Tuning a minibinder against a wasp RGS domain-containing protein

The binder, a 78-residue helical minibinder, covered a mostly helical surface of an RGS domain-containing protein from Vespidae, with a hydrophobic patch at one end and many charged side chains along the rest. All structures and binding outcomes here were computed, and none came from an assay.

Target: MQAPLSRRTIGCIGKCTSGLKREELDQITDNITKTLTHPRGRQIFRRYLEQRNLRDNLECLDLYETCSEFIAKEQNTSSKDFNLESLTNDVTRMKELLEDLDGVPQIDLALLERFNDALNSESRITMLAVLENTRERLKDHLRRVHGSFKRYASEPCPISK

Starting binder: NSEDLDDQLEELIKEFQYRLVKILEEQGPGERGEENYDEFVQLRKRIREENWNDPNADEETLEEYRERLREFVDKVAQ

Predicted starting complex, target first:
């Protein structure tokens, strides 16, 4: 078995081991939306952030994934099976996580007030809307680093020794 | 190009989702409103899948998505 590359060449982290064809890799790394919606894209993007020690972006990605999980959980159940307590707990948890998040200006006081309004409304639709808005704001923040990630993904892997 | 189109689609979806939510809030709580919201989520999912799978998507494709979203929201607003 070949020994791992020293510190893994920056241009090859994860993408050489992804099991994806060049065309597939180009598609899922084309933009932040495609990257975040594809599990392999999220995996490669996370590895890139880890290698670059971009901790604030990693935390933002963690919250994006958590928010996505809360939305998916509710959207995978019929509105007829709606559980107010479950969604309220998820929205409350998301608000707590966002209050602890630093370095993401897209998460502002106005958004946090919308969380309070959504919780008071006890409305499934209003709670989902604030989660959706949150996910988009977290994505907008990650878009800033995605440009560098796309360049990384487009570079050929170095020739191994 | 492809990055711009996907971003434009997401902005488009965001606009119509906001409009839908405002309409549903004005109409008040009810089973029909919940069903309309869930139906919008399915329409959104289909449009995203179509865009993902269409290597030839362009500005005309985006306008077709806009028309579908507008027709849905207009129908709910009636």
């Amino acid at each position: 078995m070949q020994a791992p590359l020293s510190r893994r060449t920056i241009g090859c982290i994860g993408k050489c081991t992804s099991g994806l064809k060049r065309e597939e890799l180009d598609q899922i790394t084309d933009n932040i939306t495609k990257t975040l919606t594809h599990p392999r894209g999220r995996q490669i993007f996370r590895r890139y952030l880890e290698q670059r020690n971009l901790r604030d972006n990693l935390e933002c990605l963690d919250l994006y994934e958590t928010c996505s999980e809360f939305i998916a959980k509710e959207q995978n159940t019929s509105s007829k099976d709606f559980n107010l307590e479950s969604l309220t707990n998820d929205v409350t948890r998301m608000k707590e996580l966002l209050e602890d998040l630093d370095g993401v200006p897209q998460i502002d006081l106005a958004l946090l007030e919308r969380f309070n309004d959504a919780l008071n409304s006890e409305s499934r639709i209003t709670m989902l809307a604030v989660l959706e808005n949150t996910r988009e704001r977290l994505k907008d923040h990650l878009r800033r680093v995605h440009g560098s990630f796309k360049r990384y993904a487009s570079e050929p892997c170095p020739i191994s020794k | 190009n492809s990055e711009d189109l996907d971003d434009q689609l997401e902005e488009l979806i965001k606009e119509f989702q906001y409009r839908l939510v405002k309409i549903l809030e004005e109409q008040g709580p009810g089973e029909r409103g919940e069903e309309n919201y869930d139906e919008f989520v399915q329409l959104r999912k289909r449009i995203r899948e179509e865009n993902w799978n269409d290597p030839n998507a362009d500005e005309e494709t985006l306008e077709e998505y806009r028309e579908r979203l507008r027709e849905f929201v207009d129908k709910v607003a009636q």

Each design mutated the working design, meaning the best binder so far, and was compared with it. Mutations always refer to the binder.

The first design changed Asp38 to Phe and Trp52 to Leu, both in helix 2. Asp38 had hydrogen-bonded to target Ser79 and paired with Arg124, while Trp52 lay against target Gln27, Ile28 and Lys34. Modeling suggested that the binder lost much of its affinity. No reliable pose emerged, and neither mutation could be blamed individually.

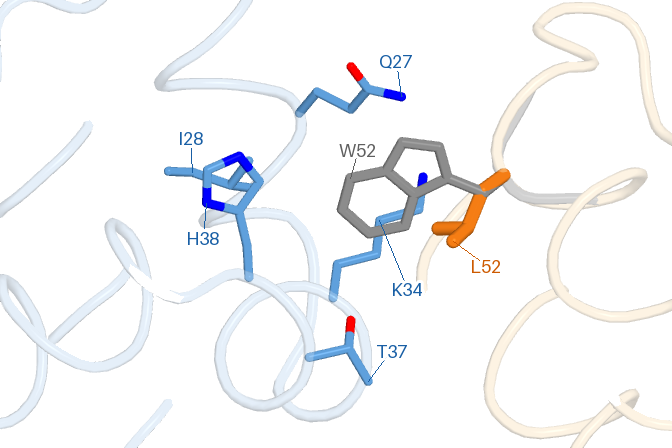
Trp52 to Leu laid onto the earlier pose near target Gln27, Ile28 and Lys34, with the old side chain gray, the new one orange and target residues blue. Only one of the repeated predictions is pictured each time, with dashes for its possible hydrogen bonds; the text goes by what most predictions agree on, which may be fewer bonds.

Next came Asp6 to Phe in helix 1 and Glu34 to Leu in helix 2. Asp6 had engaged target Asn31 and Lys34, and Glu34 target Arg124 and Ile125. Applied to the working design, the pair was predicted to disfavor binding. The pose was uncertain, though losing the salt bridges to Lys34 and Arg124 may have contributed.

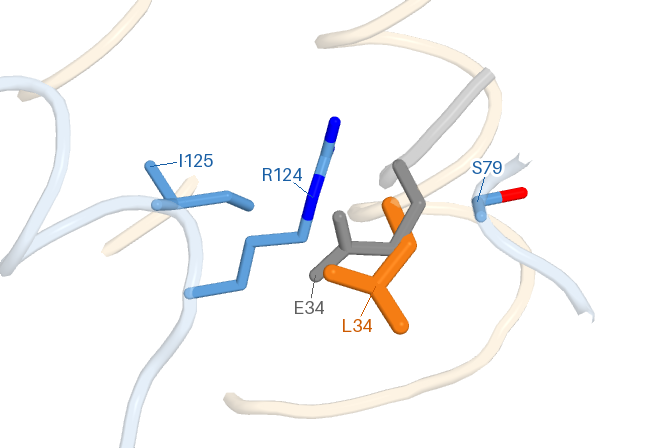
Glu34 to Leu near target Ser79, Arg124 and Ile125.

Another design combined Tyr37 to Lys with Val41 to Leu in helix 2. Tyr37 had rested on target Ile125 and Leu128, and Val41 grazed target Gln75. Following these mutations, the complex showed badly impaired predicted binding, with no dependable pose. A charge on that hydrophobic patch was a plausible cause, but Leu41 may also have mattered.

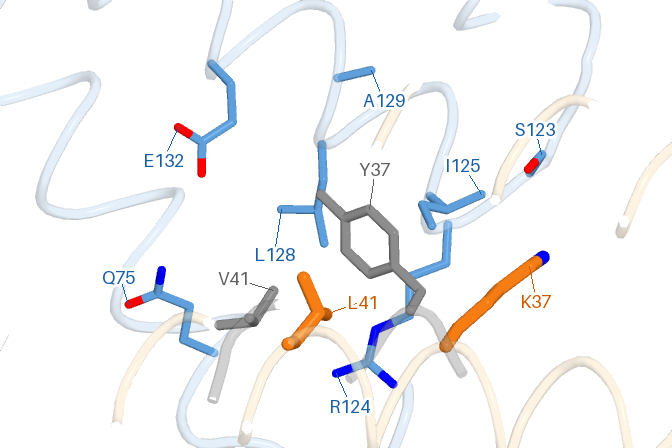
Tyr37 to Lys and Val41 to Leu near target Gln75, Ile125 and Leu128.

Glu3 to Met was paired with Glu31 to Asn. Glu3, in helix 1, had touched target Asn31 and formed a salt bridge with Lys150, while Glu31, in helix 2, had no stable contact. The computed outcome was a loss. Neither new residue engaged the target, and a new hydrogen bond from binder Asp7 to target Thr33 apparently did not compensate.

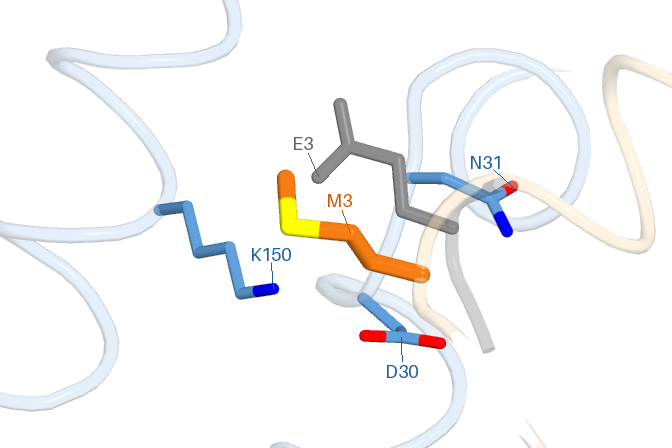
Glu3 to Met near target Asp30, Asn31 and Lys150.

Then came Glu31 to Leu, at that noncontacting position, with Asp38 to Asn, at the partner of target Ser79 and Arg124. These yielded a far looser binder in the model, without a trustworthy pose. Asn would give up the salt bridge while adding no hydrophobic surface, although its effect was not isolated.

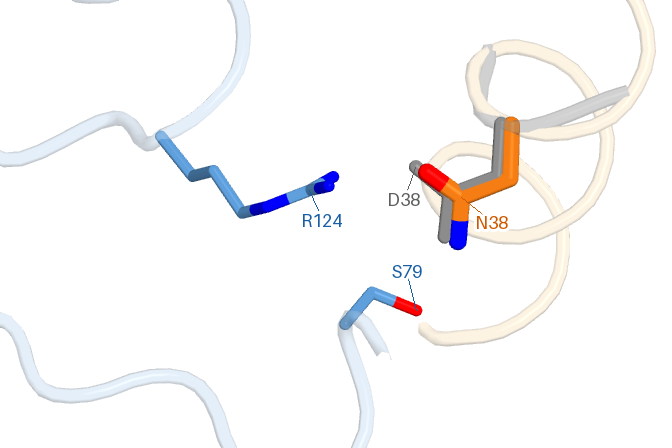
Asp38 to Asn laid onto the earlier pose near target Ser79 and Arg124.

Val41 to Ile altered only the residue that grazed target Gln75. Modeling suggested that the binder gained substantial affinity, and this became the working design. Ile41 packed against Gln75, so its extra methyl group probably improved the fit while keeping valine's branched shape.

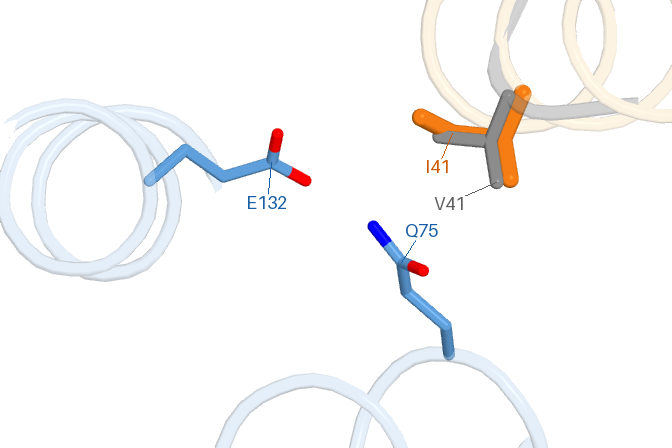
Val41 to Ile near target Gln75 and Glu132.

The next design combined Ile41 to Val with Arg44 to Gln. Ile41 had leaned on target Gln75, and Arg44, also in helix 2, had hydrogen-bonded to Gln75 and paired with target Glu132. The mutations were predicted to strongly disfavor binding. Val41 still reached Gln75, Gln44 held no contact, and helix 1 gained some. Undoing Ile41 could itself have explained the drop.

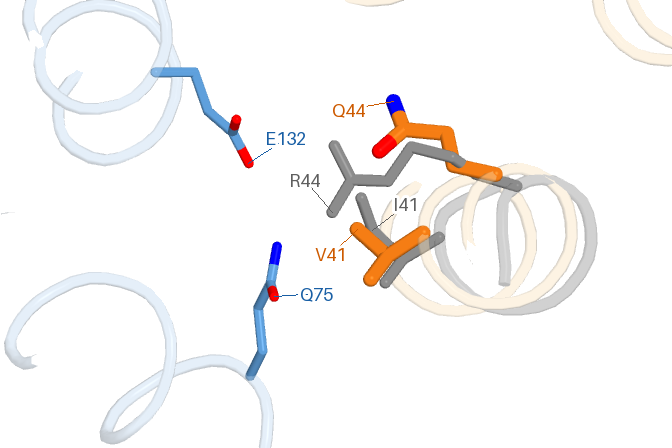
Arg44 to Gln and Ile41 to Val near target Gln75 and Glu132.

Ser2 to Tyr came with Arg44 to Ser. Ser2, at the start of helix 1, had only brushed target Asn31, while Arg44 held target Gln75 and Glu132. Afterward, the complex showed severely impaired modeled binding. With no credible pose, the added bulk and the lost salt bridge could not be told apart.

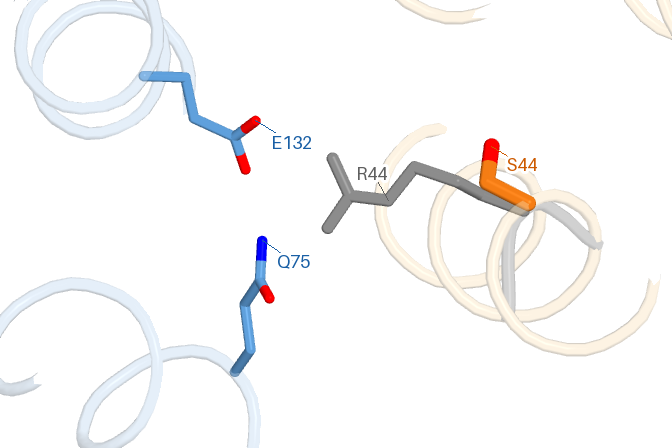
Arg44 to Ser laid onto the earlier pose near target Gln75 and Glu132.

Glu10 to Ser was tried with Asp38 to Phe. Glu10, in helix 1, had sat near the like charge of target Glu136, and Asp38 still held target Ser79 and Arg124. The predicted outcome was a large gain, and both were carried forward. The binder shifted, with Ser10 hydrogen-bonding to target Lys139 and Arg143 and Phe38 packing against Arg124 and Leu128. Binder Ser2 and Glu3 gained hydrogen bonds around target Asn31, while Asp6 lost its salt bridge to Lys34. Relieved repulsion and new packing may both have helped. Phe38 had also appeared in the first design, so its effect probably depended on the accompanying residues.

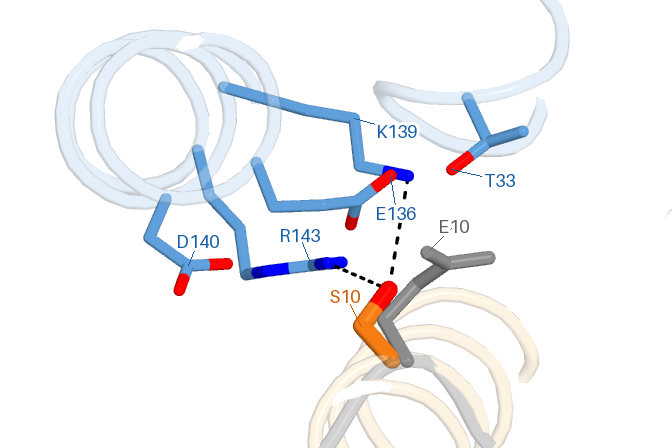
Glu10 to Ser near target Glu136, Lys139 and Arg143, with the old binder laid onto the new pose.

Asp7 to Asn and Glu11 to Asp followed in helix 1. Both old residues had been near target Asp140, and Asp7 paired with target Arg143. The mutations yielded a predicted binder about equivalent to the working design and were not kept. Asn7 hydrogen-bonded to Arg143 and Asp11 made no stable contact, so reduced repulsion perhaps offset the lost salt bridge.

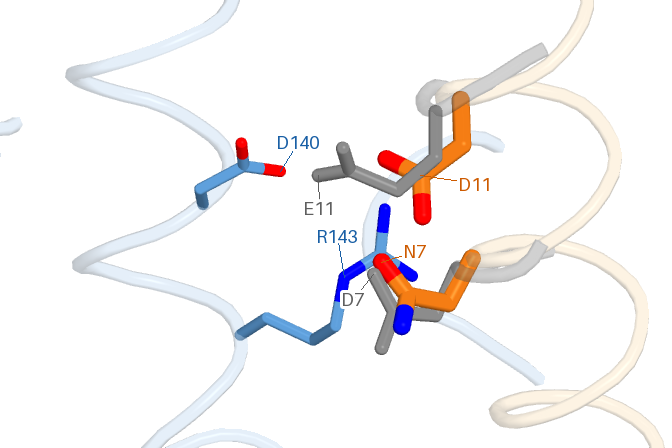
Asp7 to Asn and Glu11 to Asp near target Asp140 and Arg143.

Arg44 to Ala was combined with Trp52 to Leu. Arg44 had paired with target Glu132 but lay near Arg135, and Trp52 touched target Gln27, Lys34 and Thr37. Modeling suggested that the binder roughly retained its affinity, and the working design stayed. Ala44 made no contact, Leu52 settled against target Thr33 and Lys34, and Ser10 switched to target Glu136. Arg44 thus seemed dispensable here, unless Leu52 masked its loss.

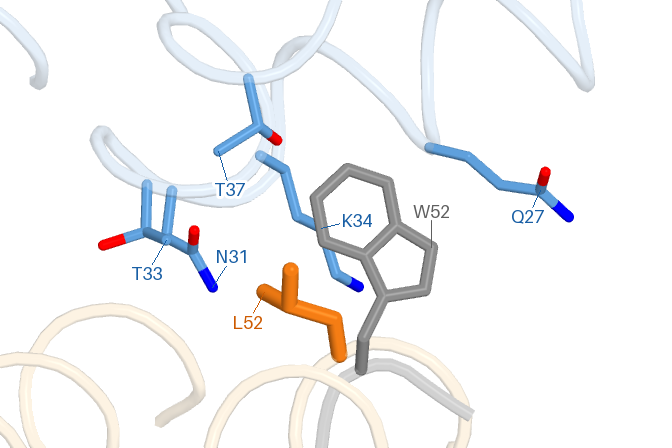
Trp52 to Leu near target Gln27, Thr33, Lys34 and Thr37.

Val21 to Gly and Leu24 to Phe changed helix 1 residues that had rested on target Ala129 and Ile125, respectively. Together they were predicted to disfavor binding sharply. The pose moved, Gly21 lost contact, Phe24 met target Leu109, and the helix's start let go of target Asp30 and Asn31. Glycine may have weakened the helix, or the larger ring may have displaced it.

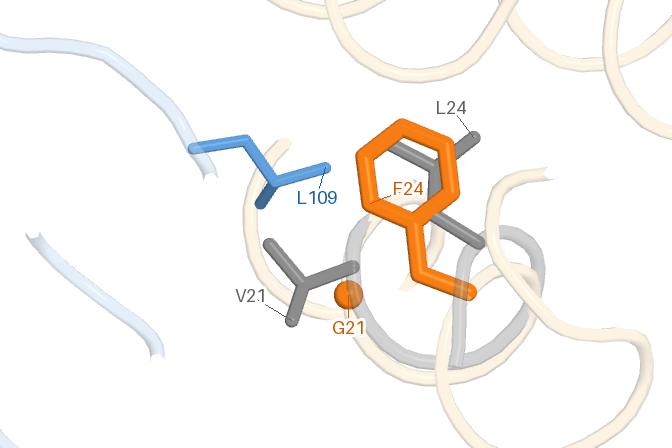
Leu24 to Phe and Val21 to Gly with target Leu109, the old binder laid onto the new pose.

Glu34 to Val replaced a residue that had paired with target Arg124 and touched Ile125. Following this mutation, the complex showed essentially unchanged computed binding, and it was not adopted. Val34 kept the Ile125 contact and binder Phe38 reached target Gln75, suggesting that packing could stand in for this salt bridge.

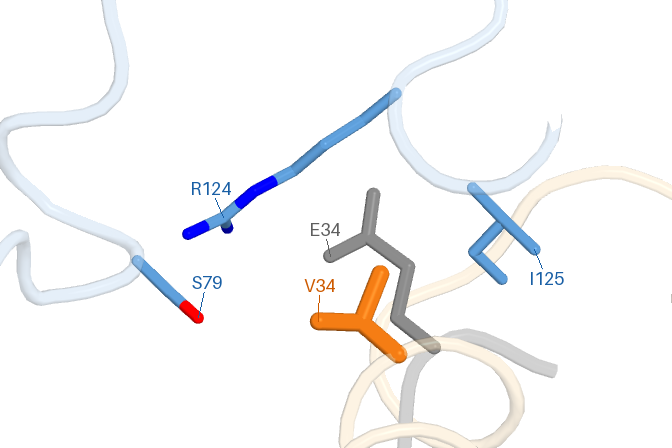
Glu34 to Val near target Ser79, Arg124 and Ile125.

Lys45 to Asn was paired with Trp52 to Leu. Lys45, in helix 2, had no lasting contact, while Trp52 lay on target Gln27, Lys34 and Thr37. The predicted outcome was a gain, giving a new working design. Asn45 made no contact either, and Leu52 again met target Thr33 and Lys34. Ser10 traded target Lys139 and Arg143 for Glu136, and binder Gln17 bonded to the backbone of target Ala129. The smaller Leu52 may have let the helices reseat, but neither mutation was tested alone.

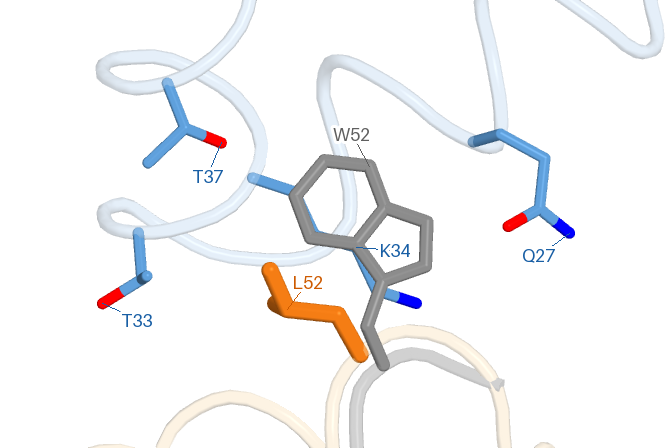
Trp52 to Leu near target Gln27, Thr33, Lys34 and Thr37.

Ser10 to Glu restored the original residue where serine had hydrogen-bonded to target Glu136. It yielded a far looser predicted binder, with no reliable pose. This single mutation showed that position 10 mattered in the model, probably because glutamate crowded a negative charge toward target Glu136 and Asp140.

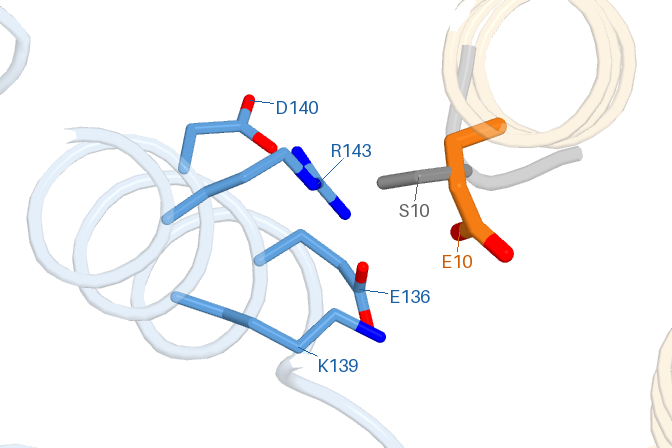
Ser10 to Glu near target Glu136, Lys139, Asp140 and Arg143.

Pro29 to Phe changed a loop residue with no stable target contact. Modeling suggested that the binder retained about the same affinity, so it was not kept. Phe29 touched target Ser123, Ile125 and Thr126, and the contacts did not explain why this brought no benefit.

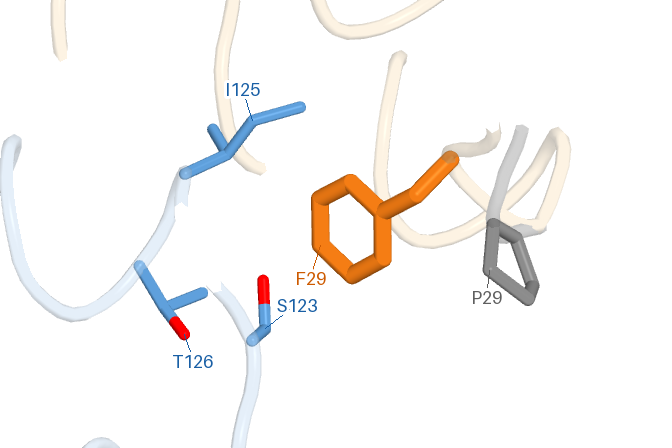
Pro29 to Phe near target Ser123, Ile125 and Thr126.

The best design carried Ser10, Phe38, Ile41, Asn45 and Leu52. It had a confidently modeled interface and was predicted to bind far better than the start.

Final binder: NSEDLDDQLSELIKEFQYRLVKILEEQGPGERGEENYFEFIQLRNRIREENLNDPNADEETLEEYRERLREFVDKVAQ

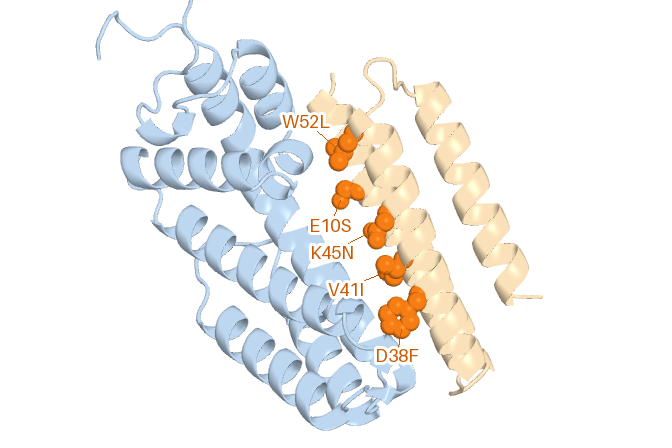
The final complex, with the target pale blue, the binder pale orange and side chains that differ from the start as orange spheres.

For this target, the predictions favored hydrophobic binder residues over target Ile125, Leu128 and Ala129, supplied by Leu24, Tyr37 and Phe38. They favored a small, neutral hydrogen-bonding residue at binder position 10, facing target Glu136. Ile beat Val at position 41, although its Gln75 contact did not persist in the final model, and Leu at 52 suited target Thr33 and Lys34 in the later designs. Binder Glu3, Asp6 and Asp7 paired with target Arg143, and binder Lys14, Arg44 and Arg48 with target Asp140, Glu132 and Glu136, though the salt bridges at 7, 34 and 44 appeared negotiable. The clearest thing to avoid was Glu at position 10. Lys at 37, Asn at 38, and Gly at 21 with Phe at 24 also looked risky, but only on the evidence of paired mutations.